The target was a metallo-beta-lactamase domain-containing protein from Bacillales, possibly a single domain of it.

Target sequence: MEHSKESGILPLPLNLKLQNGNQMAVHAALLWGTDHLVLVDTGVPGQLDVIREGLEQAGFSLDQLTHVIITHQDRDHIGSLPELIRAKEGKLEVLAHEEGIPYLAGEIPLIKGGAYAESVKVNTALHDGDDLPFGGGLRVVYTPGHTPDHISLYHPSSKTLISGDAVVSSEGQVQPPVPNFTQNYPQALRSVKKLAALDVETVITYHGGVCTGAVQERLKEIAAGVK

Starting minibinder: MKSSYEISAEAMKKLLKKFEEEGIEAFYMQAFLADPDKKNPDGLYDLNIVMEVKAKDKSKVEELIDDLKEEFKKRGYKLWVDFI

The two are predicted to dock like this:
């Protein structure tokens, strides 16, 4: 694949092999520029080789990876982060919202399940409204509710939202946060309202994949409580 | 006749309800048909369920899954359960 553009964004499906040979993907994302390659989320534990292969299929290599951004503390987002750090021999900058730092450091138990994460040092604490130079410009949007440390990322030049778990999708349609898996549902809906104020043409949902077509209107409906 | 989305959602909702009643914490669950247009060699549609759960009594999780497998087999579906 040719990467002739100076910067960009791509979804990165991380496939899980299931019984009977079927697959299910979680959807990380990549951002690149002349001096960086950034991965957003790392799948479940044991997916380092899947990440490596996904990078290669996108025309990159693991050696080129410079940063990882974590959207939130859940095990299916941070799962391969320790493996990735070890494989990079410490040549990897880890970014996460400041509220996530104690969880990722293994200092307090993960909200889901009460286990302690394998300790990871966050090199850069993120805050609502931070502008990052990744992919030609990336805005941090603090979107708590699913977890207290949750962020989404907005890429203005392509009008692409990396939602994390602030919303999910099914069959190409953005869907509301899942109540059973959301710590604070009213807060999650207020976070979707923040996202609905952005000029969004594409949503990369971690659970469900890429959505296009009237996604901004769908986000407004979800924020208003429409199913 | 239920669509592939409807049968998958039904399986997930039934399991989540039973887990709640038994005090089993579910952190993630997704259900989907592998191929909504094609039966497997046993003449059943394959229905995948992927989940992450925590339970004090793992045998109760397996019991509830086995019950759902039996119910859905009678309805033409073979359930495949994967834990993440």
């Amino acid at each position: 694949m040719e990467h002739s553009k100076e910067s960009g964004i791509l979804p990165l499906p991380l496939n899980l092999k299931l019984q009977n040979g079927n697959q299910m993907a979680v959807h990380a994302a990549l951002l690149w520029g002349t001096d960086h390659l950034v991965l957003v989320d790392t799948g479940v534990p044991g997916q380092l080789d899947v990440i490596r292969e996904g990078l290669e299929q996108a025309g990159f290599s693991l050696d080129q990876l410079t940063h990882v951004i974590i959207t939130h503390q859940d095990r299916d987002h941070i799962g391969s982060l320790p493996e990735l750090i070890r494989a990079k021999e410490g040549k990897l900058e880890v970014l996460a919202h400041e509220e996530g730092i104690p969880y990722l450091a293994g200092e307090i138990p993960l909200i889901k399940g009460g286990a302690y994460a394998e300790s990871v040092k966050v090199n850069t604490a993120l805050h609502d409204g931070d502008d990052l130079p990744f992919g030609g410009g990336l805005r941090v949007v603090y979107t708590p509710g699913h977890t207290p440390d949750h962020i989404s990322l907005y890429h203005p030049s392509s009008k692409t939202l990396i939602s994390g778990d602030a919303v999910v999708s099914s069959e190409g349609q953005v869907q509301p946060p899942v109540p059973n898996f959301t710590q604070n549902y009213p807060q999650a809906l207020r976070s979707v309202k923040k996202l609905a104020a952005l000029d969004v043409e594409t949503v990369i949902t971690y659970h469900g994949g890429v959505c296009t077509g009237a996604v901004q209107e769908r986000l407004k409906e979800i924020a208003a409580g429409v199913k | 006749m239920k669509s592939s989305y409807e049968i998958s959602a039904e399986a997930m909702k039934k399991l989540l309800k039973k887990f709640e009643e038994e005090g089993i914490e579910a952190f993630y669950m997704q259900a989907f048909l592998a191929d909504p247009d094609k039966k497997n060699p046993d003449g059943l549609y394959d229905l995948n369920i992927v989940m992450e759960v925590k339970a004090k009594d793992k045998s109760k999780v397996e019991e509830l899954i086995d019950d759902l497998k039996e119910e859905f087999k009678k309805r033409g579906y073979k359930l495949w359960v994967d834990f993440i």

All structures and changes in binding were predicted computationally, and none was confirmed by measurement.

## Step 1: A26K+E52T

Binder loop residue A26 grazed target N180 and F181, while E52, on the second strand, formed a salt bridge with target R75. Computed for A26K+E52T: weaker binding. T52 still hydrogen-bonded to R75, and K26 only brushed target K112 and G113. Losing the charge pair probably hurt, though the lysine may have contributed. The starting design remained the reference.

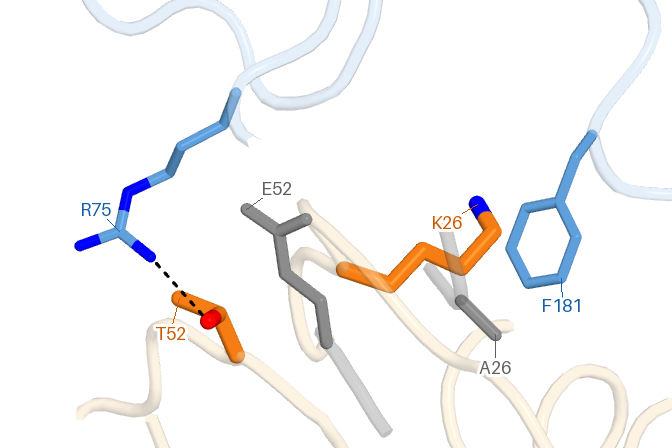
A26K+E52T with target R75 and F181; in close-ups, old side chains are gray, new ones orange and target residues blue. Only one of the repeated predictions is pictured each time, with dashes for its possible hydrogen bonds; the text goes by what most predictions agree on, which may be fewer bonds.

## Step 2: N48L+I84L

N48, on the binder's second strand, lay against target L18, and the backbone of terminal I84 hydrogen-bonded to target R75. Binding-wise, the variant was predicted to be improved, and it became the reference. L48 rested on target N22, while L84 packed on target V44 and moved its backbone bond to target Q19. Better nonpolar packing may explain the gain, which could not be assigned to either leucine alone.

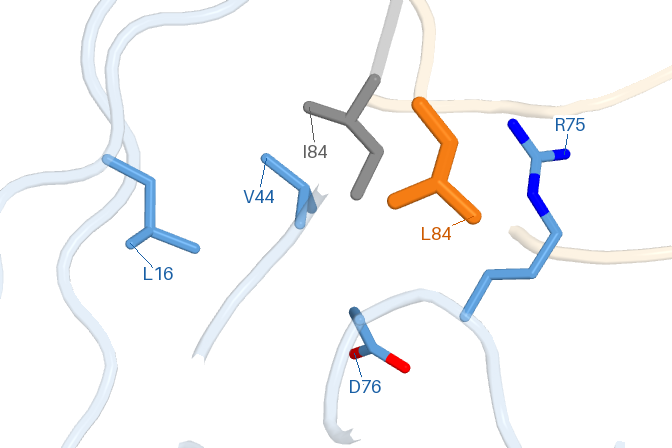
I84L with target L16, V44, R75 and D76.

## Step 3: M12N+M29I+V81S+D82I

Binder M12, in the first helix, and M29, on the first strand, touched target F181. On the third strand, V81 made a backbone bond to target N20, and D82 hydrogen-bonded to target Q19, N20 and N22. What these mutations did to predicted binding was weaken it sharply, and they were dropped. No reliable pose emerged. Isoleucine cannot make aspartate's side-chain hydrogen bonds, making D82I one suspect among the four.

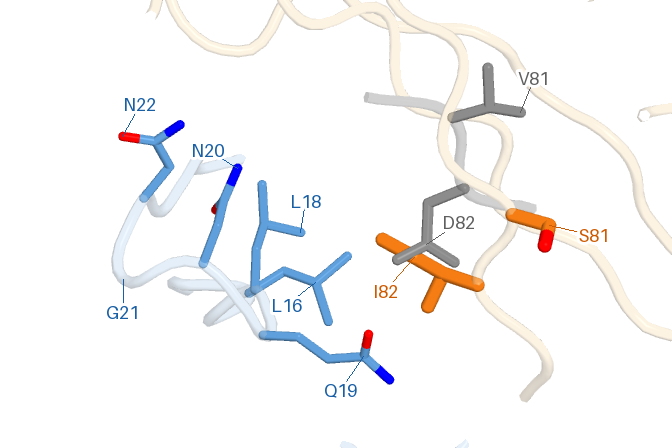
D82I+V81S with target L16, L18, Q19, N20, G21 and N22.

## Step 4: L16R+Y28L+F32H+L48K

The binder's helical L16 packed on target N180 and F181. In its sheet, Y28 hydrogen-bonded to target D76, F32 lay on target M24, and L48 on target N22. The computed result was far weaker binding, so the reference stood. The binder could not be placed with confidence. Three nonpolar contact residues had become polar or charged and the ring at 28 was gone, any of which might have been responsible.

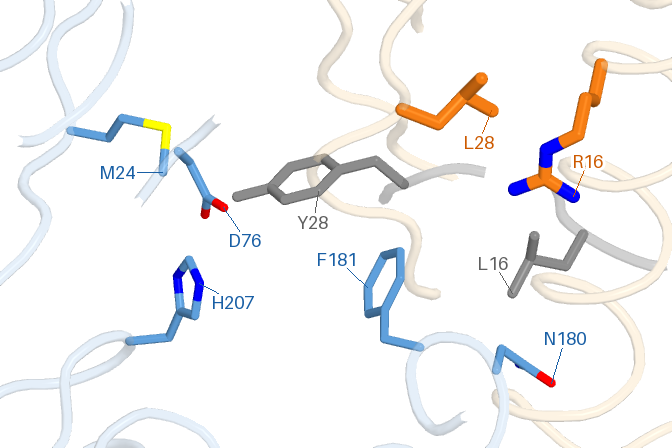
Y28L+L16R with target M24, D76, N180, F181 and H207.

## Step 5: Y28F+W80E

Binder Y28 packed against and hydrogen-bonded to target D76, while W80, on the third strand, hardly reached target N22. This variant was predicted to bind better and became the reference. The pose shifted: F28 packed on target F181 and made a backbone bond to target K112, and binder Y5 gained target V168 and P176. E80 had no lasting contact. The hydroxyl at 28 thus seemed dispensable, and either mutation could have allowed the new seating.

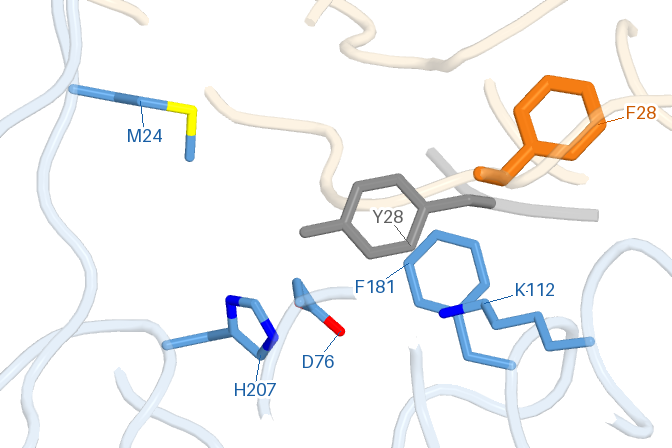
Y28F with target M24, D76, K112, F181 and H207.

## Step 6: E25P+A26V

In the loop before the binder's first strand, E25 had no stable contact and A26 skimmed target G113. The pair left predicted binding about as it was, and the reference stayed. P25 packed on G113, and V26 formed a backbone-to-backbone bond with it. Binder F27 lost target D76 and K112 while gaining G113 and A115, so the changes may have cancelled out.

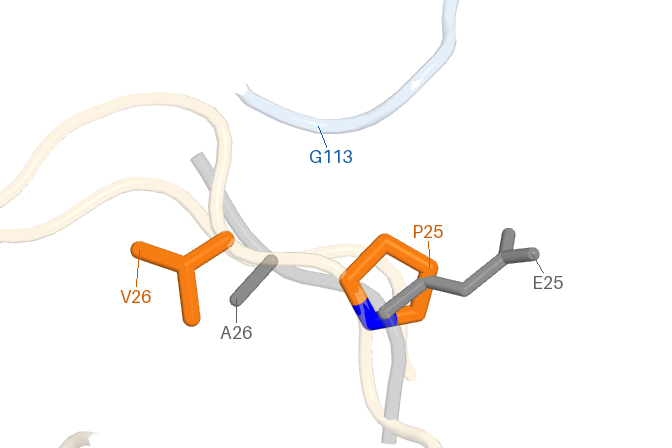
A26V+E25P with target G113.

## Step 7: K13G+L16S+E25P+A26V

The same loop mutations were combined with two in the binder's first helix, where K13 and L16 both packed on target N180. Computed for this set: tighter binding, and all four were carried forward. G13 and S16 only grazed N180, P25 lay on target G113, binder M12 gained target V178, and binder F28 reached target L16. Since the loop pair alone had been neutral, the helix pair evidently made the difference, perhaps because smaller side chains let their neighbors settle against the target.

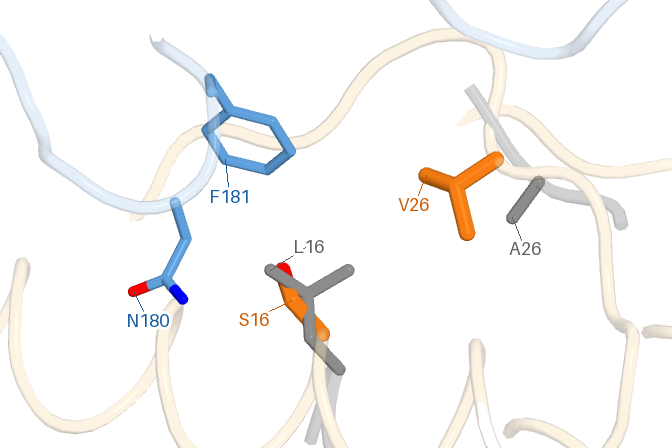
L16S+A26V with target N180 and F181.

## Step 8: A34K+E52D

Binder loop residue A34 made no regular contact, and E52 packed on target R75 and paired with its charge. Binding-wise, the variant was computed to be essentially unchanged, and it was not adopted. K34 hydrogen-bonded to target N22, and D52 kept the salt bridge without the packing. Set beside step 1, this suggested that charge mattered more than length at 52.

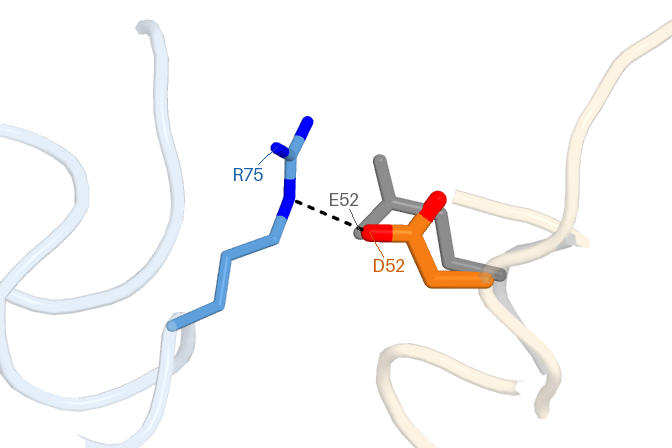
E52D with target R75.

## Step 9: A9V+D42N

Neither A9, in the binder's first helix, nor D42, in a loop, touched the target consistently. The pair weakened predicted binding and was discarded. V9 reached target P179, while N42 stayed out of contact. Binder S4 lost its hydrogen bond to target E171, and binder F28 and F32 left target M24. The branched valine may have nudged the helix aside, although an indirect effect of D42N was also possible.

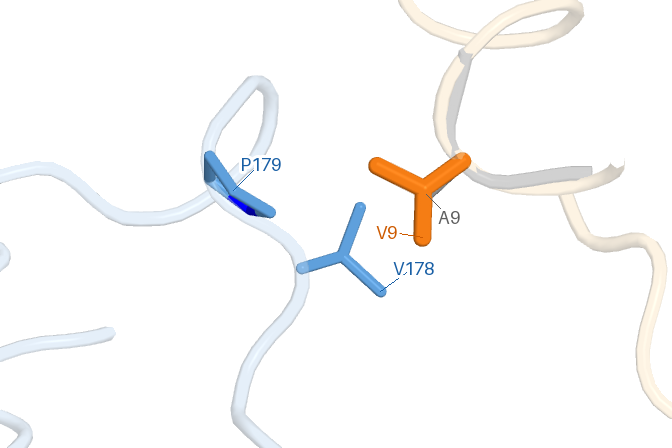
A9V with target V178 and P179.

## Step 10: L48F+V50L

On the binder's second strand, L48 rested on target N22, and V50 on target L18 and M24. The prediction for L48F+V50L was weaker binding, leaving the reference in place. F48 moved to target N20, and L50 traded L18 for target L16. Hydrogen bonds from binder K58 to target Q19 and from the V81 backbone to N20 disappeared. The added bulk probably displaced that target loop.

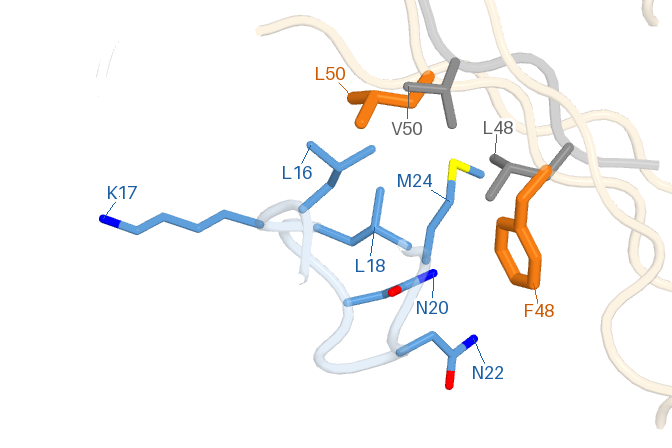
V50L+L48F with target L16, K17, L18, N20, N22 and M24.

## Step 11: Y5I+A9H+P25K+D82Y

Binder Y5, in the first helix, packed on target V168, Q175 and P176 and hydrogen-bonded to the backbone of P176 and P177. A9 was free, P25 lay on target G113, and D82 bonded to the backbone of target Q19, N20 and N22. In modelled binding the variant was impaired, and it was set aside. H9 gained target V178 and P179, but K25 only brushed G113, and I5 and Y82 lost those bonds to the target backbone. The new packing apparently could not make up for these losses.

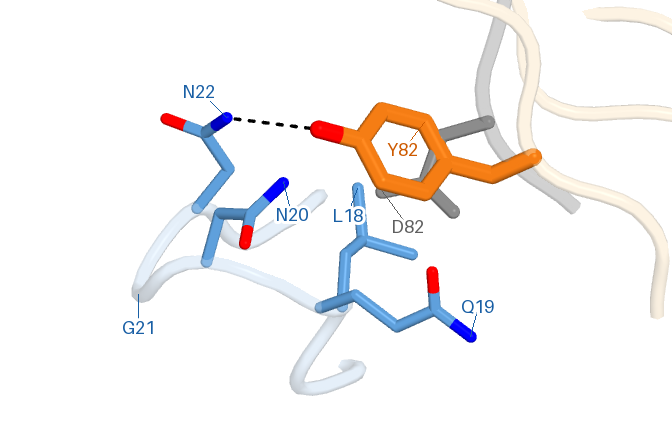
D82Y with target L18, Q19, N20, G21 and N22.

## Step 12: S4K+F83Q

Binder S4, early in the first helix, hydrogen-bonded to target E171. F83, on the third strand, packed on target Q19 and paired with its backbone. These mutations greatly weakened predicted binding and were not kept. The pose moved, K4 hardly reached E171 despite their opposite charges, and Q83 lost steady contact. Glutamine can make the same backbone bond, so the ring may have been holding the strand in position, though S4K could share the blame.

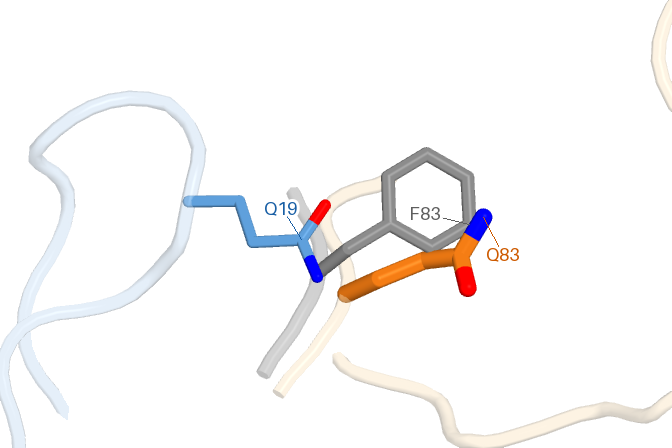
F83Q with target Q19.

## Step 13: L48D+I65V

Binder L48 packed on target N22, while I65, in the second helix, had no settled contact. Computed for L48D+I65V: weaker binding, so the reference held. V65 stayed out of contact. D48 hydrogen-bonded to target N20 and N22, but binder V81 and D82 lost their bonds to N20. The aspartate may have competed with the third strand for this loop.

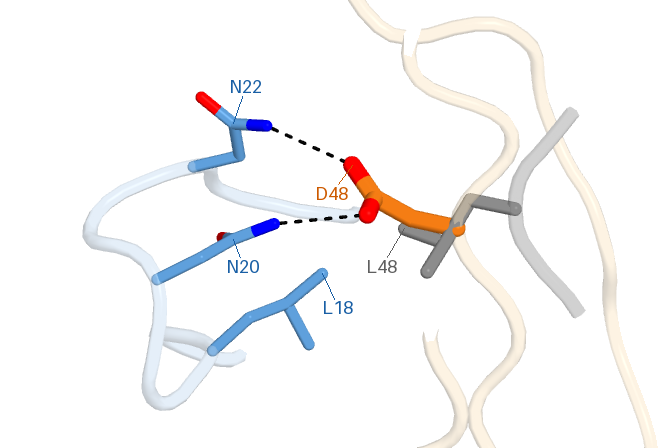
L48D with target L18, N20 and N22.

## Step 14: E6D+E52A

Binder E6, in the first helix, just reached target K227, and E52 held the salt bridge to target R75. Binding-wise, this variant was predicted to be impaired, and it was dropped. D6 kept its marginal contact, whereas A52 scarcely touched R75, and binder F27 also left that arginine. As in step 1, the missing negative charge was the likeliest cause.

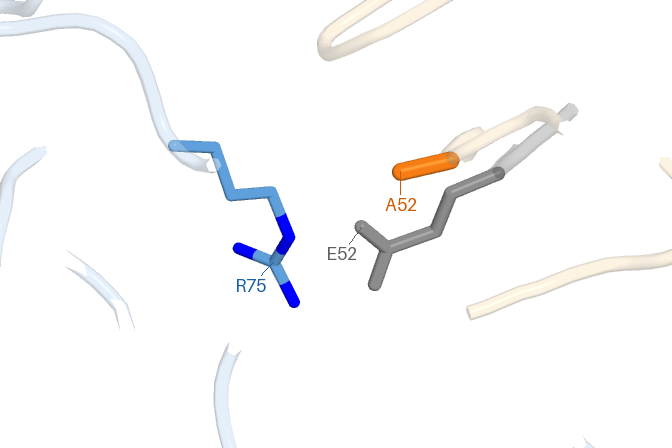
E52A with target R75.

## Step 15: F27W+V50W

F27, on the binder's first strand, packed on target R75 and G113, and V50 on target L18 and M24. What the two tryptophans did to predicted binding was weaken it severely, and neither was retained. Both touched more of the target, W27 adding A115 and W50 adding L16 and V44. However, binder F28 lost target L16 and M24, suggesting that the large rings crowded out existing packing.

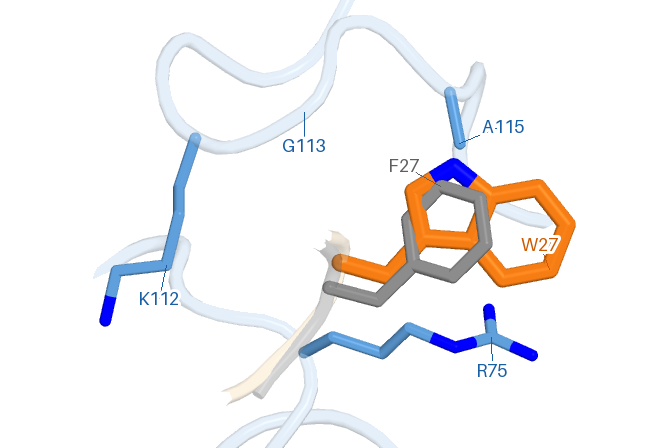
F27W with target R75, K112, G113 and A115.

## Step 16: Y5F+V81E

Binder Y5 hydrogen-bonded to the backbone of target P176 and P177, and V81 used its own backbone to bond to target N20. Computed binding was about the same, and the reference was kept. F5 gave up the hydrogen bonds but extended its packing to target S170 and V178, while E81 preserved the backbone bond. A ring seemed sufficient at 5, and the side chain at 81 appeared to matter little.

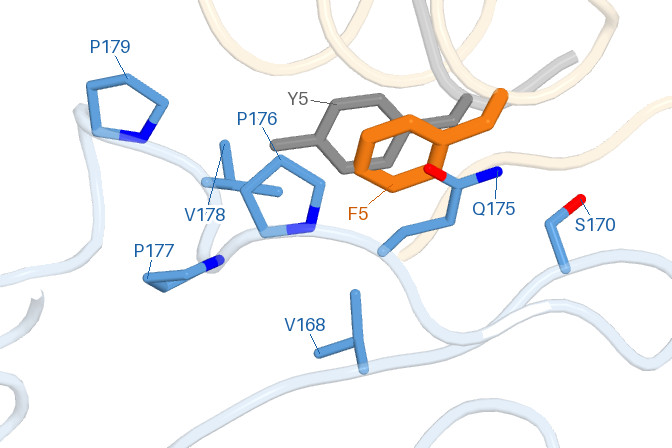
Y5F with target V168, S170, Q175, P176, P177, V178 and P179.

## Step 17: G13L+F32L+L48V+V81T

Binder G13 grazed target N180, F32 packed on target M24, L48 lay on target N22, and V81 made its backbone bond to target N20. The variant was predicted to bind less well and was not taken forward. All four positions kept their partners, with L13 now packing on N180, although binder K58 lost its bond to target Q19. The contacts offered no clear explanation.

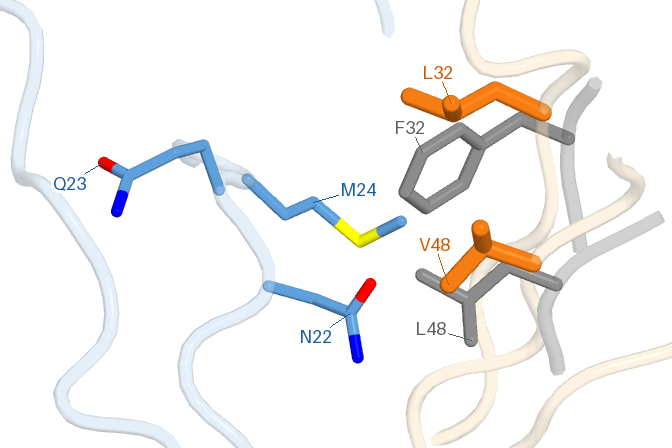
F32L+L48V with target N22, Q23 and M24.

## Step 18: F27L+M29A+F83G+L84W

Binder F27 lay on target R75 and G113, and M29 on target F181. F83 paired with target Q19, and L84 packed on target L16, L18 and V44. Together the mutations weakened predicted binding greatly, and the reference stood. L27 and A29 kept their partners, but G83 only skimmed Q19 and W84 had no stable contact. Flexible glycine beside an oversized tryptophan probably unseated the end of the strand.

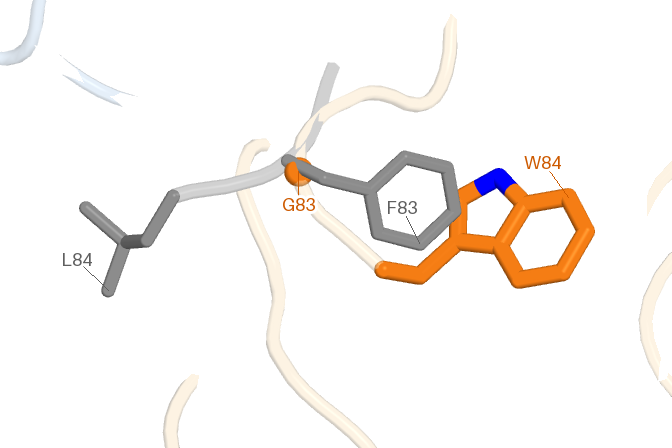
L84W+F83G, with the old binder laid onto the new pose and no target residue close enough to be drawn.

## What the predictions favored

The best design came from step 7 and carried K13G+L16S+E25P+A26V+Y28F+N48L+W80E+I84L. It was predicted to bind far better than the start, with a confidently modelled interface.

Final sequence: MKSSYEISAEAMGKLSKKFEEEGIPVFFMQAFLADPDKKNPDGLYDLLIVMEVKAKDKSKVEELIDDLKEEFKKRGYKLEVDFL

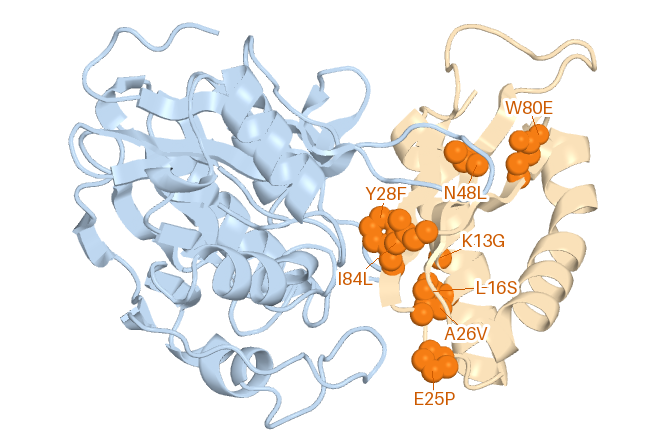
The final complex, with the target pale blue, the binder pale orange and side chains that differ from the start as orange spheres.

Because mutations came in groups, preferences at single positions remained inferences. The predictions favored a binder whose third strand ran along target Q19 to N22, with aspartate at 82, phenylalanine at 83 and leucine at 84 against target L16, L18 and V44. On the rest of the sheet, they favored phenylalanine at 27, 28 and 32, leucine at 48 and a compact valine at 50, with 28, 32 and 50 sharing target M24. Position 52 called for an acid, glutamate or aspartate, facing target R75.

In the binder's first helix, the favored pattern was serine at 4 beside target E171, an aromatic ring at 5 against target V168, Q175 and P176, and small residues at 9, 13 and 16. Methionines at 12 and 29 covered target F181. The predictions argued against extra bulk at 48 and 50, a charge at 48, a neutral residue at 52, and disturbing 82 to 84. New contacts rarely paid off when they displaced existing ones.